# Interface variants of a nanobody against a DUF6980 domain-containing protein

The starting design was a 124-residue nanobody (VHH), modelled against a DUF6980 domain-containing protein with all three CDRs and part of its framework in contact.

Target: MKEHNCKEMRLFLLNPERPIKYEPVFREYYIEIKGSFNVITMAYCPWCGTKLPKELRGEFFDILDEQGIETDIGEYTKDERIPAEFRTDEWWKKRGL

Starting nanobody: ELQLVESGGGLVQAGGSLTVSCAASGRTKNITLRGWSRQAPGKERELVAGIYDIGATRYADSVKGRFTISRDNAKNTLYLQMNSLKPEDTAMYYCAAVVYPPGQPRIRDDIIYWGQGTQVTVSG

Predicted starting complex, target first:
Amino acid sequence: MKEHNCKEMRLFLLNPERPIKYEPVFREYYIEIKGSFNVITMAYCPWCGTKLPKELRGEFFDILDEQGIETDIGEYTKDERIPAEFRTDEWWKKRGL
Amino acid sequence: ELQLVESGGGLVQAGGSLTVSCAASGRTKNITLRGWSRQAPGKERELVAGIYDIGATRYADSVKGRFTISRDNAKNTLYLQMNSLKPEDTAMYYCAAVVYPPGQPRIRDDIIYWGQGTQVTVSG
């Protein structure tokens, strides 16, 4: 399973005012914490109970490091050295992760 | 070690604009500039604006539409553009950075680093 997109998850993710979020680049399903910069990652979908796919943050940085792209604070978001595929879910889809 | 230095605070008249910035230096590996909080005298510190790894932003209701967070990766600097300032925006503004080791747990309250703050005072 590469992404989780059950009906309820899709509906809850549509409204950006809700604290339930999905980040496609890292494949992270998370909940914002009121008053905190940290987040809570979800292991299971709270609506259908399906185990959510593994997040890919570690793999993201490992691959960039192997390509000689050393990231400092925030550089992977707009750093021109980072290939465009890493700004979307393409980097993990093309690699069959 | 990591140093976070805020600047750009000052006195401004109501309705005016001000940009505060936060520069990160020192040991920065696996650290990301995350956002701004503020604390007024006699009040609790509150989150003002956050910016996540891919640029998604988050704002307190009290500042939505007036404040804009941005990040300059080349300069390791976080910005908060504050427009239409009100006396209630008067506060010490702190930038925050977080540590995200690859593959680590996502709830790490003890990994938030704060700067020393820059004072913003809105008169009138």

Numbering runs sequentially along each chain and follows no antibody scheme. Every structure and binding outcome here came from computation, not experiment.

Binder R34, L47, A96 and W114 gathered around F37 in one target loop, while binder T28, I31 and L33 lay against I73 in another. In CDR2, D53 formed a salt bridge with target R57, and R58 hydrogen-bonded to the backbone of target I33 and S36. Each step modified the best design so far, and only predicted improvements were carried forward.

## Step 1. I107L

Following I107L, the binder was predicted to bind about as tightly as the starting design. This CDR3 position grazed target V39 as isoleucine and target T41 as leucine, leaving either hydrophobic side chain marginal to the interface.

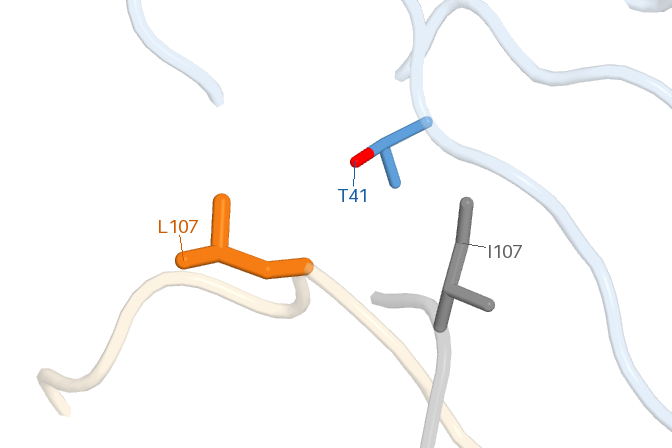
I107L beside target T41, with the old binder laid onto the new pose, the old side chain gray, the new one orange and the target blue. Throughout, dashed lines are the polar contacts of just the one model drawn; the description keeps to bonds found in a majority of the models.

## Step 2. G35Y

The binder was modified through G35Y, and its computed affinity held steady. The CDR1 tyrosine rested against target F37, which glycine had only brushed, and the pose shifted. Binder Y52 gained a hydrogen bond to the target backbone while binder R58 lost one, suggesting an even trade.

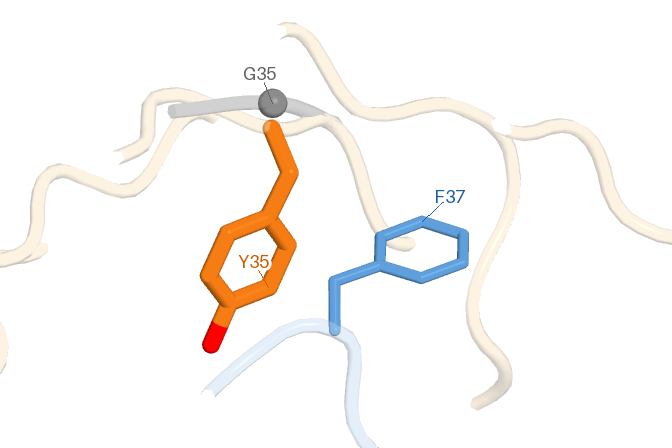
G35Y beside target F37, with the old binder overlaid on the new pose.

## Step 3. T32H, D53F and A96W

When T32H, D53F and A96W were applied, predicted binding weakened. No reliable pose emerged. D53F removed the charge that had paired with target R57, A96W added bulk where alanine had met target F37, and T32H altered a peripheral CDR1 position. Their effects could not be separated.

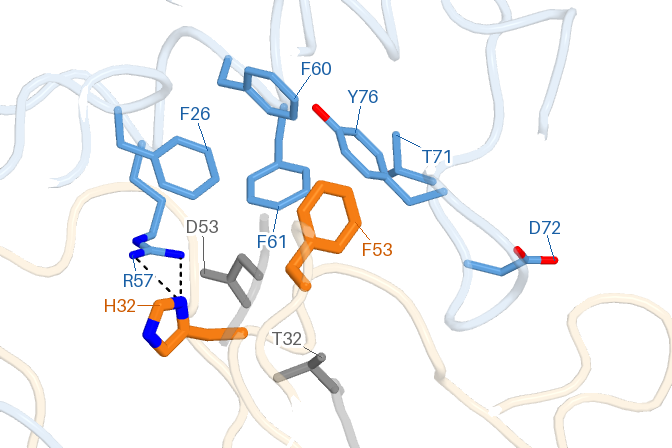
D53F and T32H among target residues including F26, R57 and Y76.

## Step 4. Y100L

Y100L in CDR3 left modelled binding essentially as it was. Tyrosine had only skimmed target R57, and leucine found no lasting partner. Elsewhere, binder D110 gained contact with target N38 as binder R71 lost target G74.

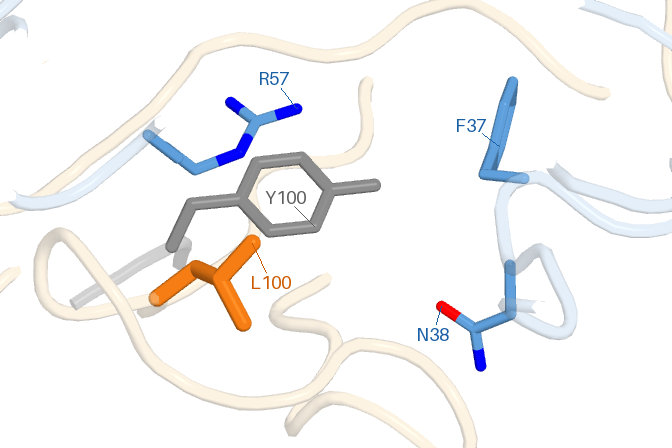
Y100L with target F37, N38 and R57.

## Step 5. L33F, R58M and I107W

Following L33F, R58M and I107W, the binder was expected to bind less tightly. It could not be placed with confidence. Methionine cannot reproduce arginine's hydrogen bonds to the backbone of target I33 and S36, a plausible cost, although the larger rings introduced near target I73 and V39 may also have mattered.

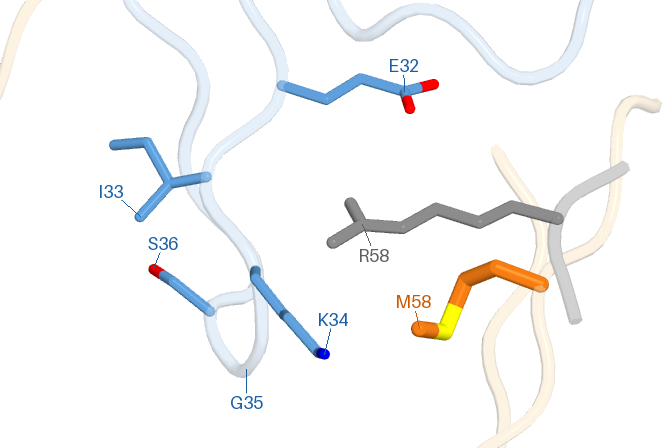
R58M with target residues E32 through S36.

## Step 6. R58E

With R58E as the sole mutation, predicted affinity fell. The new pose was uncertain, but the old contacts suggested a reason. Glutamate cannot donate hydrogen bonds to the backbone of target I33 and S36, and it would put a negative charge beside target E32.

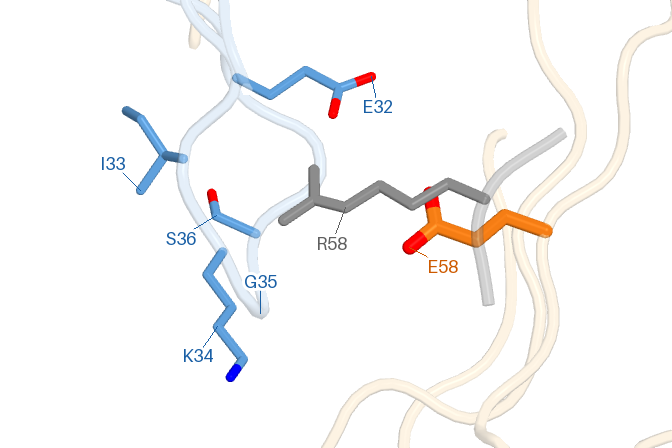
R58E with target E32, I33, K34, G35 and S36.

## Step 7. P102S

When P102S was applied, computed binding stayed about the same. This CDR3 proline had made no consistent target contact, which may explain the tolerance, although the serine variant gave no dependable pose to confirm that.

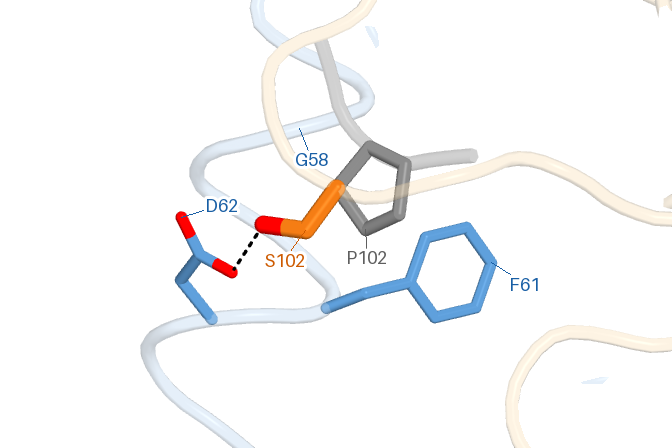
P102S with target G58, F61 and D62.

## Step 8. L33F

L33F in CDR1 strengthened predicted binding. Leucine had lain against target I73, whereas phenylalanine met the aromatic target F37, and binder R34 made the opposite exchange. Binder N30 and T32 also reached target F61 and R57, respectively, so the benefit may have come from resettling CDR1 as a whole. This became the best design so far.

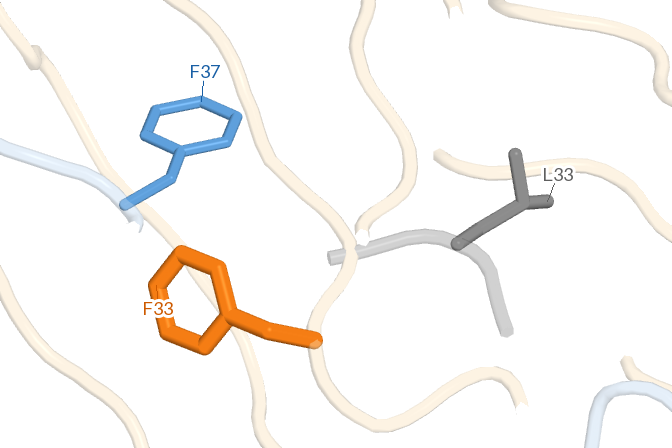
L33F beside target F37, with the old binder overlaid on the new pose.

## Step 9. F33L, R58H and I112L

Following F33L, R58H and I112L, the binder was predicted to bind far less tightly. No trustworthy pose was obtained. Histidine, shorter and mostly neutral, would struggle to keep arginine's backbone hydrogen bonds and its salt bridge with target E32. However, F33L also removed the ring facing target F37, and I112L changed a light contact there, so the cause remained unresolved.

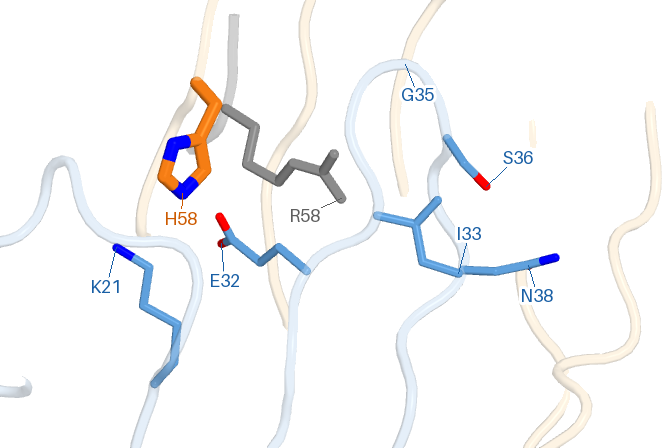
R58H with target residues including E32, I33 and S36.

## Step 10. R108P

CDR3 was modified through R108P, and modelled affinity held steady. Arginine had lacked a stable partner, while proline settled against the hydrophobic target I33 and I40. Binder D53 and I54 lost backbone hydrogen bonds to target Y76 and T77, possibly cancelling that gain.

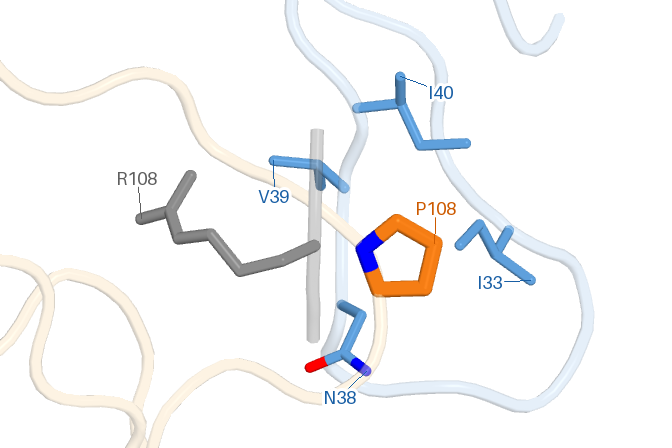
R108P with target I33, N38, V39 and I40, the old binder overlaid on the new pose.

## Step 11. R34Y

With R34Y applied, binding was expected to persist much as before. Both side chains lay against target I73, suggesting that this CDR1 contact needed no charge. Binder T28 gained a hydrogen bond to target D72, while binder R71 lost its salt bridge with target E75.

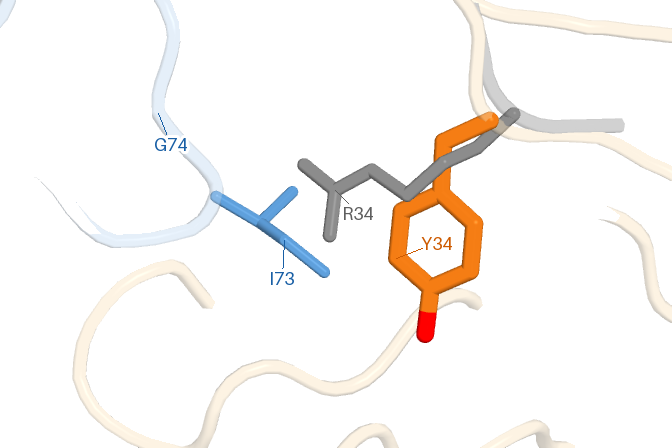
R34Y with target I73 and G74.

## Step 12. R34H

R34H left predicted binding about level with the best design so far. The shorter histidine scarcely reached target I73, and binder L47 lost a backbone hydrogen bond with target G35. Close packing from binder position 34 therefore appeared dispensable.

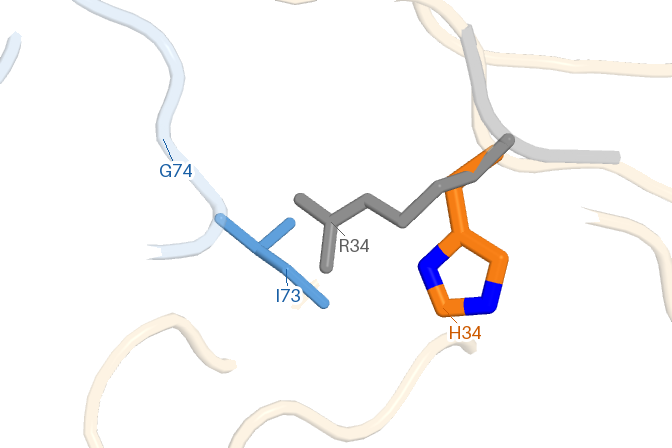
R34H with target I73 and G74.

## Step 13. I54F, I107S and R108P

Following I54F, I107S and R108P, the binder was predicted to bind far more tightly. In CDR2, F54 kept isoleucine's contacts with target E23 and F26 and added target Y30, placing its ring among aromatic neighbours. In CDR3, position 107 remained marginal, while P108 met target I33 and I40 and made a backbone hydrogen bond to target N38.

R108P alone had made little difference, so the gain presumably required at least one of the other mutations, neither of which was tested separately. All three were carried forward.

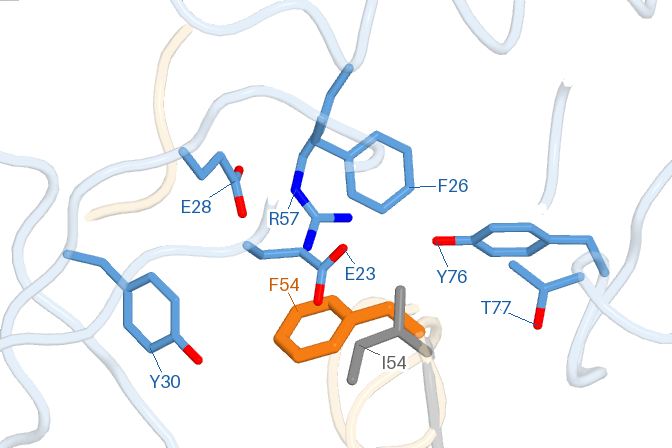
I54F among target residues including E23, F26, Y30 and T77.

## Step 14. R106P

The binder was altered through R106P, and its computed affinity fell. The CDR3 arginine had formed a salt bridge with target E28, touched target V39 and paired backbones with target T41. Proline retained a hydrogen bond to T41 and contact with target R57, but lacks both the charge and the backbone NH. Those losses probably outweighed any relief of repulsion from target R57.

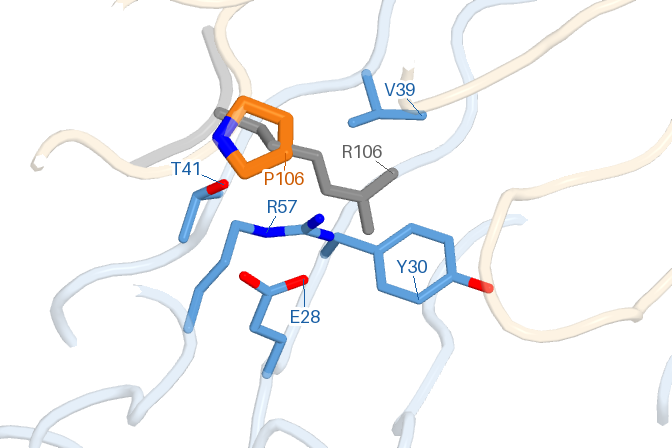
R106P with target E28, Y30, V39, T41 and R57.

## Step 15. R34V, G35A and D110G

When R34V, G35A and D110G were applied, predicted binding weakened sharply. Binder V34 still met target I73, and A35 pressed against target F37, which glycine had only grazed. Binder G110 lost the backbone hydrogen bond to target N38, and binder Y100 left target R57. Glycine may have loosened CDR3, but no mutation could be singled out.

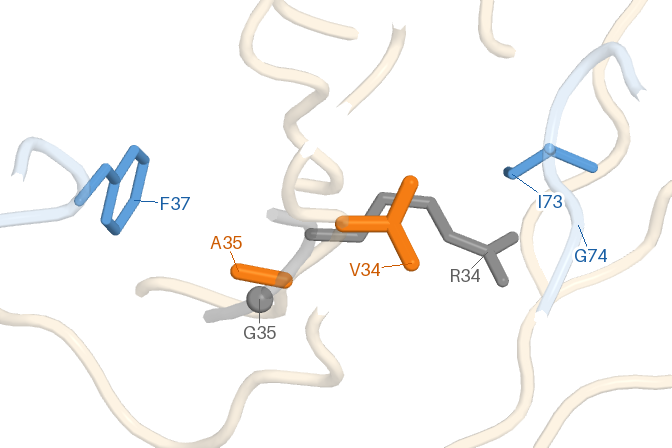
R34V and G35A with target F37, I73 and G74.

## Step 16. F33L

F33L in the binder strengthened modelled binding. The restored leucine kept phenylalanine's contact with target F37 instead of returning to target I73. Binder D53 regained its backbone hydrogen bond with target Y76, and binder R106 and W114 reached target Y30 and F37, respectively. Since the reverse mutation had helped in step 8, the preference here apparently depended on the mutations from step 13. This became the best design so far.

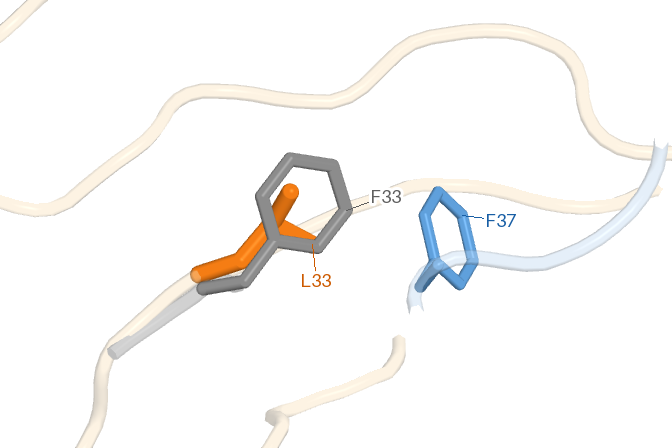
F33L beside target F37.

## Step 17. A96I

Following A96I, the binder was expected to bind far less tightly. Both residues touched target F37 from the base of CDR3, but binder P105 and R106 lost contact with target E55 and Y30. The branched side chain may have crowded the site and displaced the loop, though the contacts did not fully explain so large a drop.

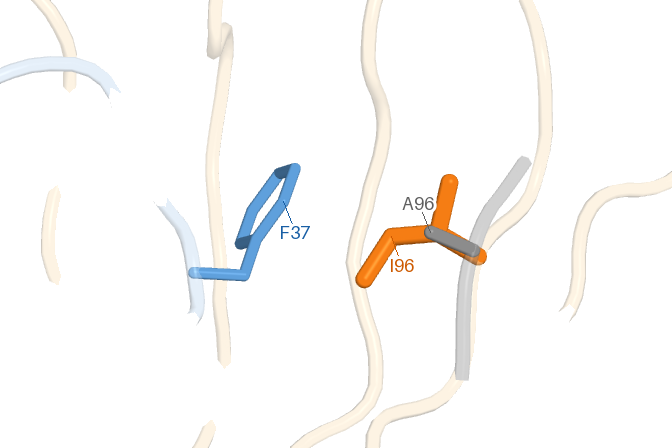
A96I beside target F37.

## Step 18. D53L

CDR2 was modified through D53L, and predicted affinity fell steeply. Leucine lay against target F26 and Y76, but the salt bridge with target R57 and the backbone hydrogen bond with target Y76 disappeared. Binder L33 also left target F37. Hydrophobic contact seemed a poor substitute for the charge pair.

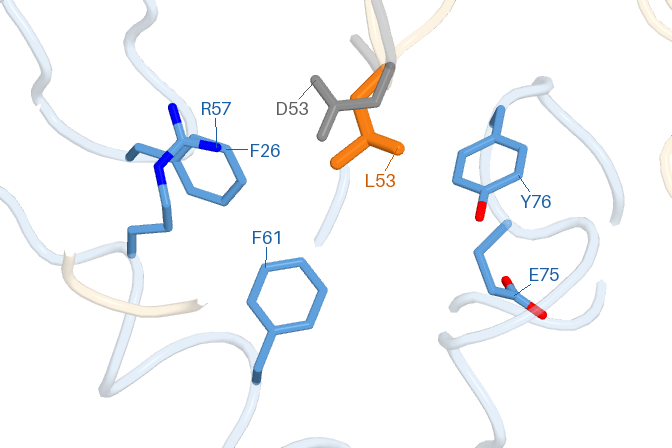
D53L with target F26, R57, F61, E75 and Y76.

## The resulting design

The best design overall came from step 16 and differed from the start by I54F, I107S and R108P. It was predicted to bind far more tightly than the starting nanobody, with a confidently modelled interface.

Final nanobody: ELQLVESGGGLVQAGGSLTVSCAASGRTKNITLRGWSRQAPGKERELVAGIYDFGATRYADSVKGRFTISRDNAKNTLYLQMNSLKPEDTAMYYCAAVVYPPGQPRSPDDIIYWGQGTQVTVSG

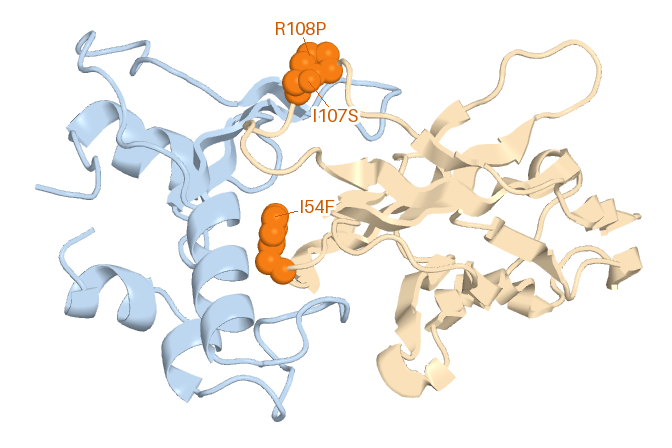
The whole final complex, with the target pale blue, the binder pale orange and side chains that differ from the start as orange spheres.

## What the target wants from a binder

The predictions favored a nonpolar surround for target F37, supplied by binder L33, L47, A96, V98 and W114. Small alanine was preferred at position 96, while the choice between leucine and phenylalanine at position 33 depended on the rest of the binder.

They also favored specific polar anchors: aspartate at binder position 53 for target R57, arginine at 58 for target E32 and the adjoining backbone, and arginine at 106 for target E28, with its backbone free to pair with target T41. The best combination added F54 against target F26 and Y30, P108 against target I33 and I40, and S107, a set supported only as a group.

Binder positions 34, 35, 100, 102 and 107 tolerated the single mutations tried without predicted gain. The predictions argued against added bulk at 96, hydrophobic replacement of D53, proline at 106 and charge reversal at 58. Every variant that gave up binder R58 was predicted to bind less tightly, as was the combination of R34V, G35A and D110G.